Designing a nanobody against bacterial ribose 5-phosphate isomerase B

Target, ribose 5-phosphate isomerase B: MKIFVGADHAGFELKNVLIDYLKGMGHEVEDKGALEYNESDDFPDFIIPVAREVSMHPNEVKGIVLGGSGQGEAMCANRFKHVRATVYYGKATSLVEEKDSIIKLSRDHNNGNVLSIGARFITADEMKEAVKEWLETPFTEGSRHQPRIDKIDRIQNT

Starting nanobody: QWQLVESGGGLVQAGGSLRLSCTASGFPLRRFITGWYRQTAGNEREWVALIFIRDNISYADSVKGRFTISRDNAKNTVYLQMNSLKPEDTAVYYCTAHDIFGREGSKRYWGQGTPVTVSS

Predicted structure:
């Protein structure tokens, strides 16, 4: 699968670990930066190129973005049409009888196509586990979830 | 005032072992992402082993099972135990520490590098 990655200085080391992990799984990876460490860079400069690629091919490619908290990265990515970015902070315990992980729900229920990782909150092992599950969880087009996603895709902003 | 000092490099036969040390002064390593990169001639530095938050350790695939990273907080020192060394491990090894929690910006520190040569 073609996967686009991007990170500012805060996510820089995790991005390097992630790229090696994804290539080891057999995925094609395109690094949208940062390519060189710069302590003064701004996260939109690296998230926008990822989100643009996913916006153009929202069912064929995926993006993974990394920063300090992952919050601004997901907000930035979600400004692009057809992008469905979610932030992952580790395993969550449901207060109801939910058998699926939050990663599976982001994919199977919401057709998430960008995953945002916060380097201040997620270990390299947690990231690897989450990314593997996320990439291996399909979305079924035409499921009961599709109409809600279609409503999101029809939002018009002026 | 802030510095990282590597030691322990040298010449070793293939199959041998070396232990690299890196001592930080001016800041506590346990609060940083810390570890080791290496650089072969004509190439960019590549990561080798890193200690992330909550002491989570990651190794590059090329060194898994042969290299072990550890940190001694009392000595403010990070170590790289390199076993079963191969000629391909020949490089200058650099210690790094990266403050991703800094309030005035993210700082990344490098040591001067310690050369490692593995002969066949």
């Amino acid at each position: 699968m073609k996967i686009f990655v991007g990170a500012d200085h805060a996510g820089f080391e995790l991005k390097n670990v992630l790229i090696d992990y994804l290539k080891g799984m057999g995925h094609e990876v395109e690094d949208k930066g940062a390519l060189e460490y710069n302590e003064s860079d701004d996260f939109p400069d690296f998230i926008i190129p990822v989100a643009r690629e996913v916006s153009m091919h929202p069912n064929e490619v995926k993006g993974i973005v990394l920063g300090g908290s992952g919050q601004g990265e997901a907000m930035c990515a979600n400004r692009f049409k057809h992008v469905r970015a979610t932030v992952y902070y580790g395993k969550a315990t449901s207060l109801v009888e939910e058998k699926d992980s939050i990663i599976k729900l982001s994919r199977d229920h919401n057709n998430g196509n960008v995953l945002s990782i916060g380097a201040r909150f997620i270990t390299a092992d947690e990231m690897k586990e989450a990314v593997k599950e996320w990439l291996e969880t399909p979305f079924t087009e035409g499921s009961r979830h599709q109409p809600r996603i279609d409503k999101i895709d029809r939002i018009q902003n002026t | 005032q802030w510095q990282l000092v590597e030691s322990g490099g040298g010449l070793v036969q293939a199959g041998g072992s070396l232990r690299l040390s890196c001592t930080a002064s001016g800041f506590p390593l346990r609060r940083f992402i810390t570890g080791w990169y290496r650089q072969t001639a004509g190439n960019e530095r590549e990561w080798v082993a890193l200690i992330f938050i909550r002491d989570n350790i990651s190794y590059a695939d090329s060194v898994k099972g042969r290299f072990t990273i550890s940190r001694d907080n009392a000595k403010n020192t990070v170590y790289l135990q390199m076993n079963s060394l191969k000629p391909e491990d020949t490089a200058v090894y650099y210690c790094t520490a990266h403050d991703i929690f800094g309030r005035e910006g993210s700082k990344r520190y490098w040591g001067q590098g310690t050369p490692v040569t593995v002969s066949s």

The site on the target combines helical residues (H9, A10, F12, E13, L14, N16, V17, D20, A124, D125, K128) with loop residues (E36, Y37, E39, A119, R120, T123). All structures and binding outcomes here are computed rather than measured.

Numbering is sequential along each chain, not by an antibody scheme. Mutations are always in the binder. Each trial is compared with the reference, the best design so far, which is initially the starting nanobody.

Trial 1. Does the R54Y/H98R variant show enhanced predicted affinity over the reference?

Prediction: No, greatly diminished. In the reference, R54 in CDR2 forms a salt bridge with target E126, and H98 in CDR3 hydrogen-bonds to target E13 and Y37. Tyrosine removes a charge and arginine adds length, but the variant cannot be placed reliably, so either could be responsible.

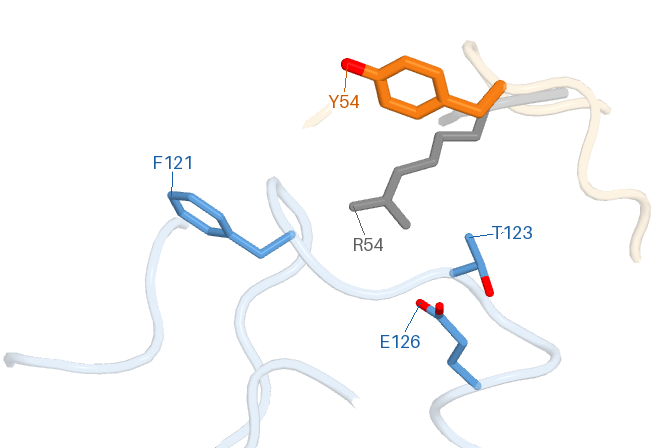
R54Y laid onto the reference pose near target F121, T123 and E126, with the old side chain gray, the new one orange and target residues blue. Only one of the repeated predictions is pictured each time, with dashes for its possible hydrogen bonds; the text counts only contacts that most of the models share.

Trial 2. Hypothetically, would H98I and F101E make binding worse or better?

Prediction: Much worse. Isoleucine cannot make the side-chain hydrogen bonds of H98, and glutamate replaces a CDR3 ring resting against target R120. No dependable pose emerges to separate these effects.

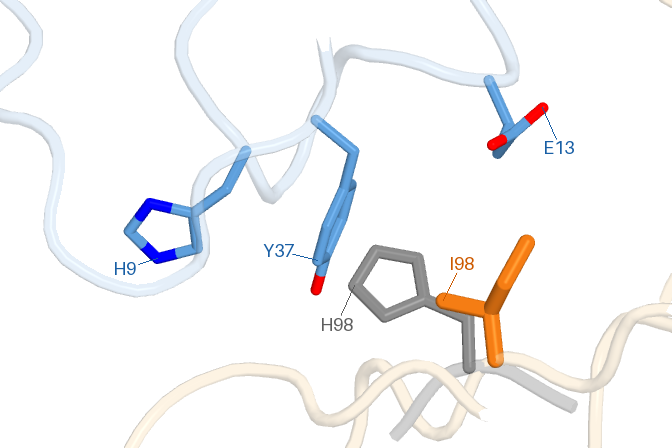
H98I with target H9, E13 and Y37.

Trial 3. Can R54M and I100F be regarded as beneficial for engaging the target?

Prediction: No, they are strongly detrimental. I100 in CDR3 fits against target A10, A119 and R120, where a phenyl ring may be too bulky. Methionine also gives up the charge of R54. The variant's placement is uncertain.

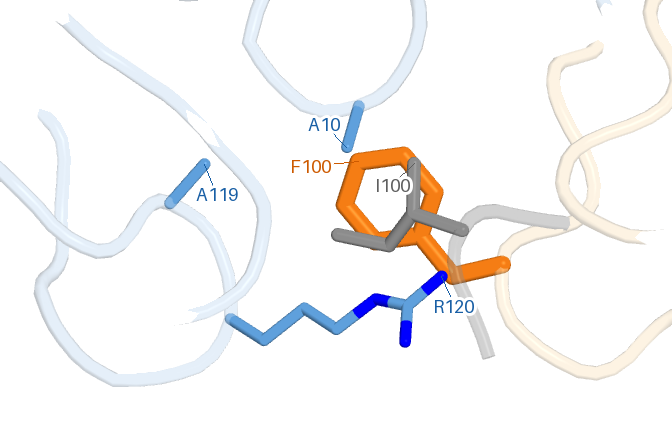
I100F with target A10, A119 and R120.

Trial 4. Is the I57K/R108H variant expected to show enhanced affinity?

Prediction: No, diminished. R108 in CDR3 lies against target F12 and Y37 and pairs with target E13, while histidine keeps only the tyrosine contact. I57 in CDR2 merely grazes target D125, and lysine finds no lasting partner. Binder I53 and R54 also lose hold of target F121, so the cost may be spread out.

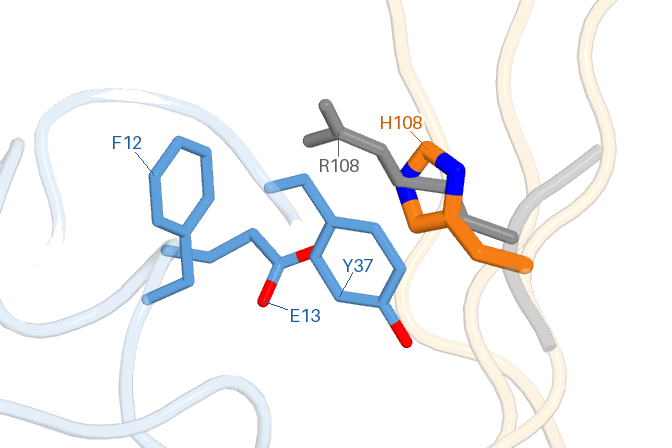
R108H with target F12, E13 and Y37.

Trial 5. Would F52Y and S106A make this binder worse or better?

Prediction: Far worse. F52 in CDR2 sits on target E13, L14, V17 and A124, a largely nonpolar patch that may not accommodate a hydroxyl. Alanine removes the hydroxyl through which S106 in CDR3 bonds to target Y37. No convincing complex is found.

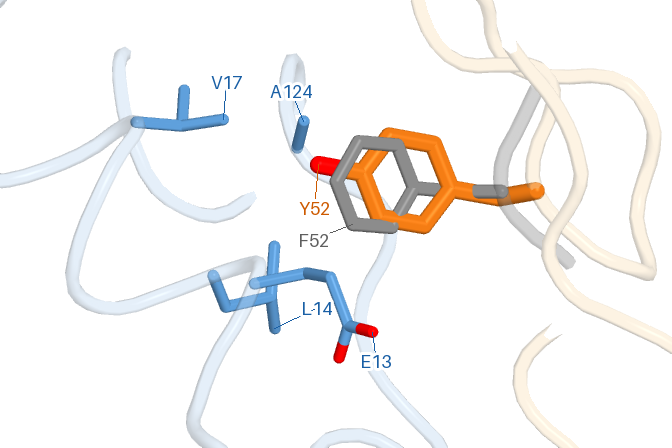
F52Y laid onto the reference pose, with target E13, L14, V17 and A124.

Trial 6. Are N56T and R108W beneficial for engagement?

Prediction: No, they are highly detrimental. N56 in CDR2 hydrogen-bonds to the backbone of target A124 and D125, a geometry that branched threonine may not match. Tryptophan cannot replace the salt bridge of R108. The binding mode remains unresolved.

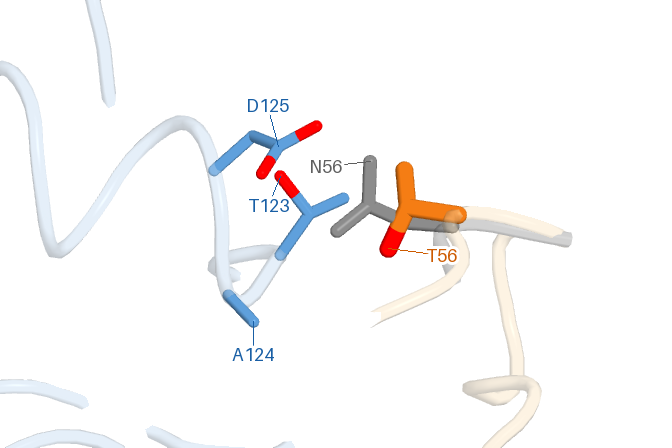
N56T laid onto the reference pose, with target T123, A124 and D125.

Trial 7. Do I33E and N56D enhance modelled affinity?

Prediction: No, it is sharply diminished. I33 in CDR1 touches target E13, and N56 touches target D125. Both mutations put an acid beside an acid, so repulsion is plausible, but there is no trustworthy pose and neither can be blamed alone.

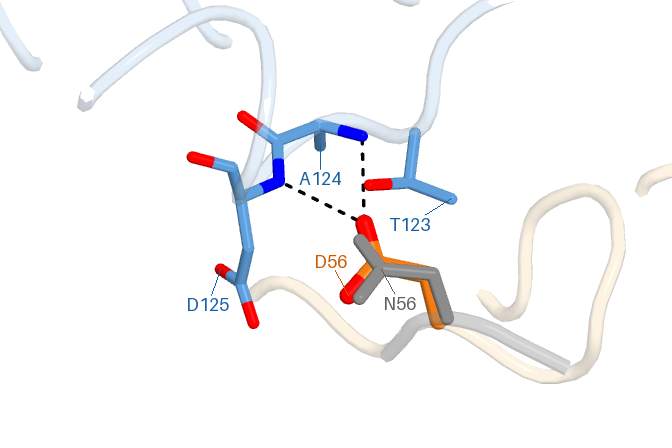
N56D with target T123, A124 and D125.

Trial 8. Would F52E, S58W, S106I and R108W make binding worse or better?

Prediction: Much worse. A charge replaces the ring on target L14 and V17, while S58 in CDR2 and S106 lose the hydroxyls that bond to target K128 and Y37, respectively. The charge of R108 goes too. The variant has no well-defined position, and any of these changes could contribute.

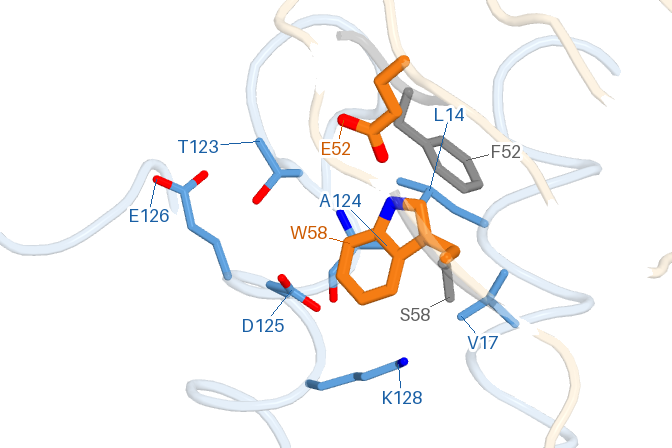
F52E and S58W laid onto the reference pose, with target L14, V17, T123, A124, D125, E126 and K128.

Trial 9. Can N56Y and R108W be considered beneficial?

Prediction: No, they are detrimental. The binder adopts a different pose. Y56 leaves the target T123–D125 segment for target E13, N16 and V17, and W108 meets target Y37 and E39. These large rings may fit the original arrangement poorly.

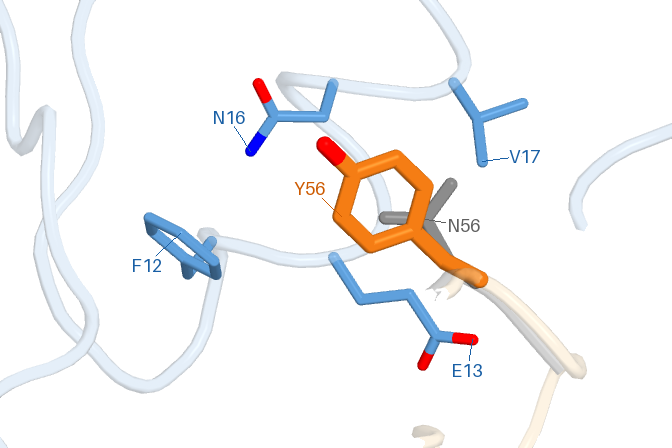
N56Y with the old binder laid onto the new pose, beside target F12, E13, N16 and V17.

Trial 10. Does the N56Q/H98Y/F101H/S106R variant show enhanced computed affinity?

Prediction: No, greatly diminished. The hydrogen-bonding side chains at binder positions 56, 98 and 106 all grow and may overshoot their partners, while the ring against target R120 becomes more polar. There is no reliable structure to check this against.

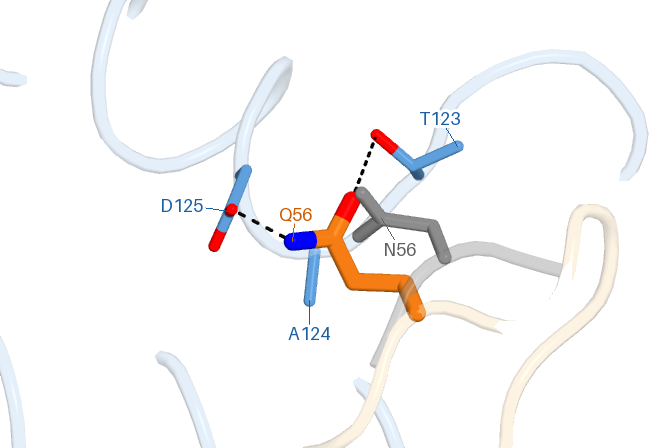
N56Q with target T123, A124 and D125.

Trial 11. Hypothetically, would R54K, N56D, S58A and R108F make binding worse or better?

Prediction: Better. K54 stays against target T123, D56 bonds to the backbone of target A124, A58 rests on target V17, and F108 on target Y37. The salt bridges to target E126 and E13 and the hydrogen bond to target K128 disappear, so the contacts do not readily explain the gain.

Aspartate often suits the exposed backbone amides at the start of a helix, which may apply here. No mutation is isolated, but N56D is tolerable in this setting, casting more suspicion on I33E in trial 7. All four mutations enter the new reference.

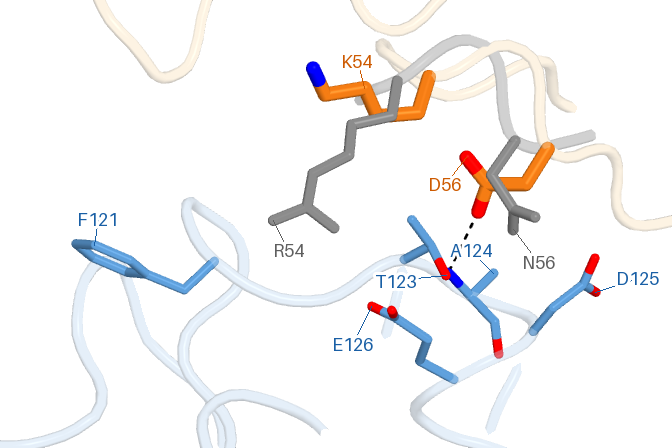
N56D and R54K with target F121, T123, A124, D125 and E126.

Trial 12. Can H98N and F101M be regarded as beneficial for engagement?

Prediction: Yes, they are beneficial. N98 keeps the hydrogen bond to target E13 but releases target Y37, and M101 makes no consistent contact where phenylalanine met target R120. The binder's own framework Y37 now also bonds to target E13, perhaps because the smaller asparagine leaves room. Both mutations carry forward.

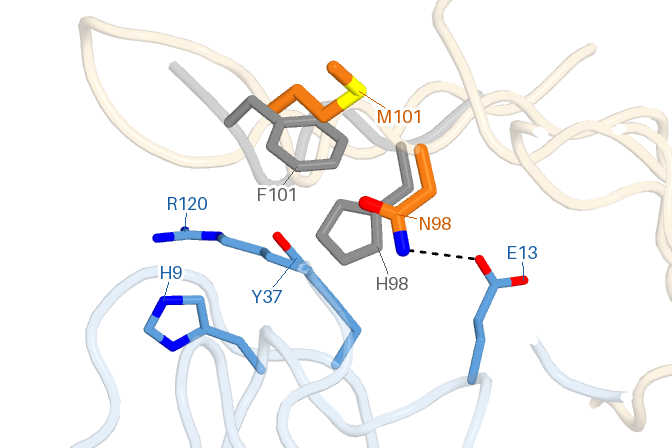
H98N and F101M with target H9, E13, Y37 and R120.

Trial 13. Do A58S and S106T enhance predicted affinity over the reference?

Prediction: No, it is diminished. S58 restores the hydrogen bond to target K128. T106 contacts target H9 and bonds to target Y37, both of which S106 only brushes in this reference. K54 loses target T123, but the contacts offer no clear explanation, and added hydrogen bonds evidently guarantee nothing.

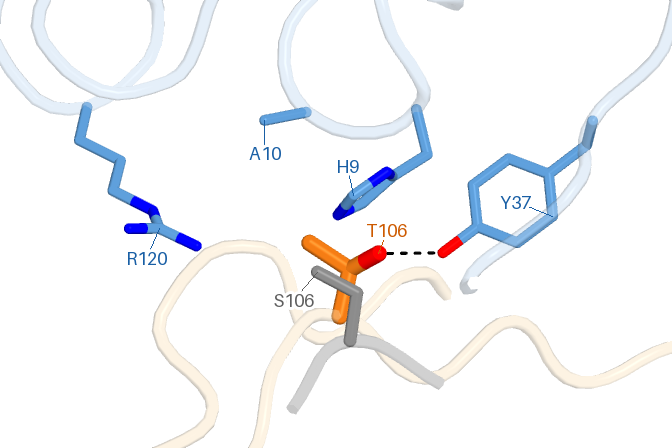
S106T with target H9, A10, Y37 and R120.

Trial 14. Would F52L and D56Y leave this binder worse or better at binding?

Prediction: Far worse. L52 loses target L14 and V17 and only skims target A124. Y56 loses the hydrogen bonds to the backbone of target A124 and D125. CDR2 appears to surrender its nonpolar and polar anchors together.

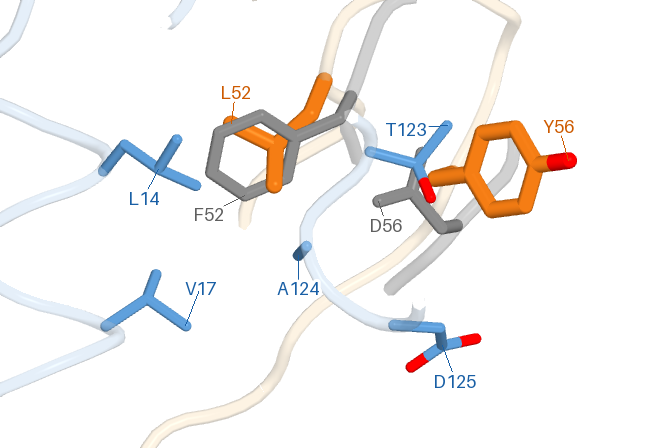
D56Y and F52L with target L14, V17, T123, A124 and D125.

Trial 15. Are D55G and F108L beneficial for engaging the target?

Prediction: Yes, they are beneficial. L108 gives up the ring's contact with target E13, stays against target Y37 and gains a bond to it through the leucine backbone. Binder Y37 now presses against target E13, possibly using the vacated space. Position 55 in CDR2 has no persistent target contact before or after, though glycine might ease the loop's turn. Both mutations join the reference.

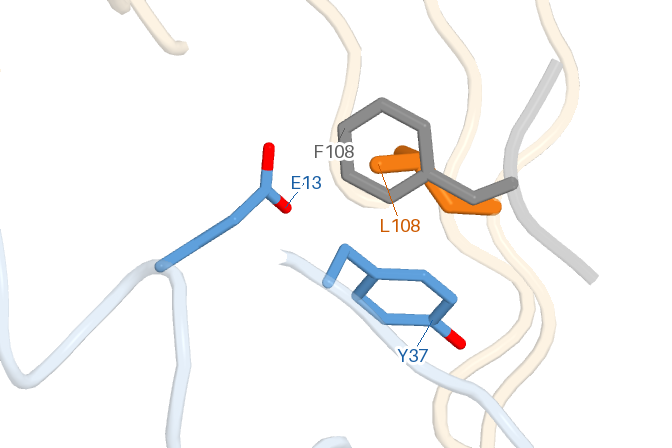
F108L with target E13 and Y37.

Trial 16. Is the K54R/N98R/S106T/L108Y variant expected to show enhanced affinity?

Prediction: No, greatly diminished. R98 forms a salt bridge with target E13 and Y108 hydrogen-bonds to it, but binder Y37 loses its hold on that glutamate. Position 108 also loses its backbone bond to target Y37. R54 still touches target T123, and T106 keeps only its backbone bond. The larger residues may crowd out a better arrangement.

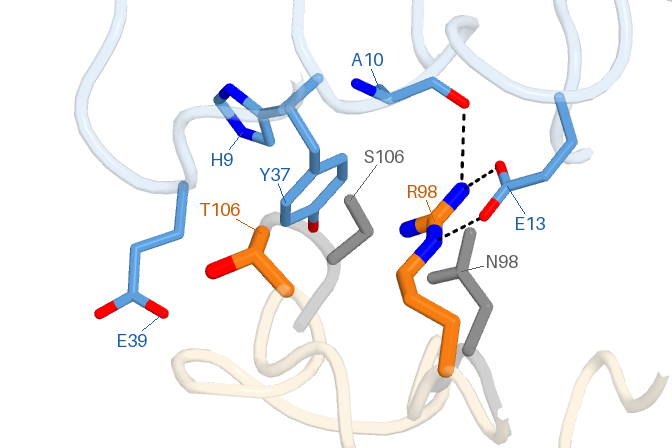
N98R and S106T with target H9, A10, E13, Y37 and E39.

Trial 17. Hypothetically, would F52M and L108Y make binding worse or better?

Prediction: Much worse. M52 retains target L14 and V17 but trades target A124 for target E13. Y108 again bonds to target E13 and loses the backbone bond to target Y37, while binder Y37 disengages. The repetition suggests that the two binder tyrosines compete, although losing the F52 ring may also matter.

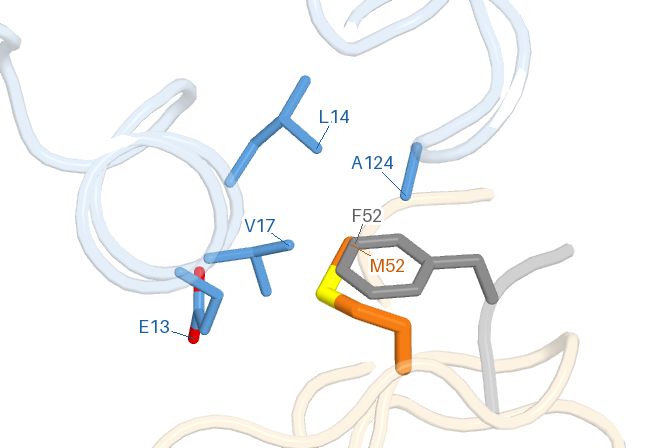
F52M with target E13, L14, V17 and A124.

The best design overall comes from trial 15 and is predicted to bind far better than the start, with a confidently modelled interface. It carries R54K, D55G, N56D, S58A, H98N, F101M and R108L.

Final nanobody: QWQLVESGGGLVQAGGSLRLSCTASGFPLRRFITGWYRQTAGNEREWVALIFIKGDIAYADSVKGRFTISRDNAKNTVYLQMNSLKPEDTAVYYCTANDIMGREGSKLYWGQGTPVTVSS

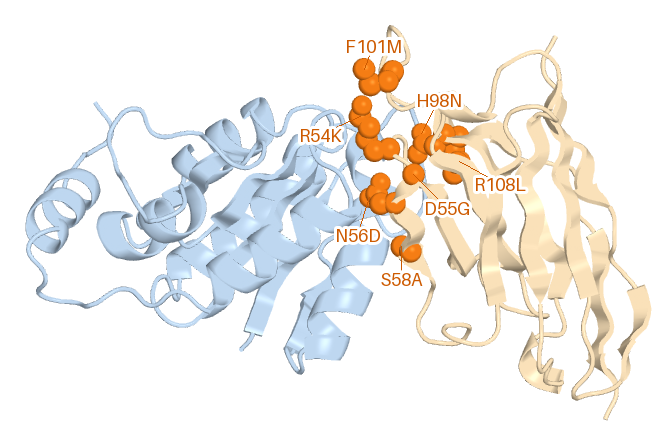
The whole final complex, with the target pale blue, the binder pale orange and side chains that differ from the start as orange spheres.

For this target, the predictions favor a nonpolar cover over target V17, supplied by binder W47, F52 and A58. They favor a short hydrogen-bond acceptor at binder position 56, facing the backbone of target A124 and D125. Around target E13, they prefer a compact polar residue at binder position 98 and leucine at 108, which appear to leave access for binder Y37. Binder I100 lies against target A119 and R120, the backbone of binder residues 106–108 holds target Y37, and binder K107 pairs with target E39.

The predictions disfavor variants that replace F52, enlarge binder positions 56, 98, 100 or 106, put an acid at 33, or place tyrosine or tryptophan at 108. Because the mutations come in groups, each preference is an inference. Overall, the predictions favor side chains that fit the available space over those that simply add salt bridges or hydrogen bonds.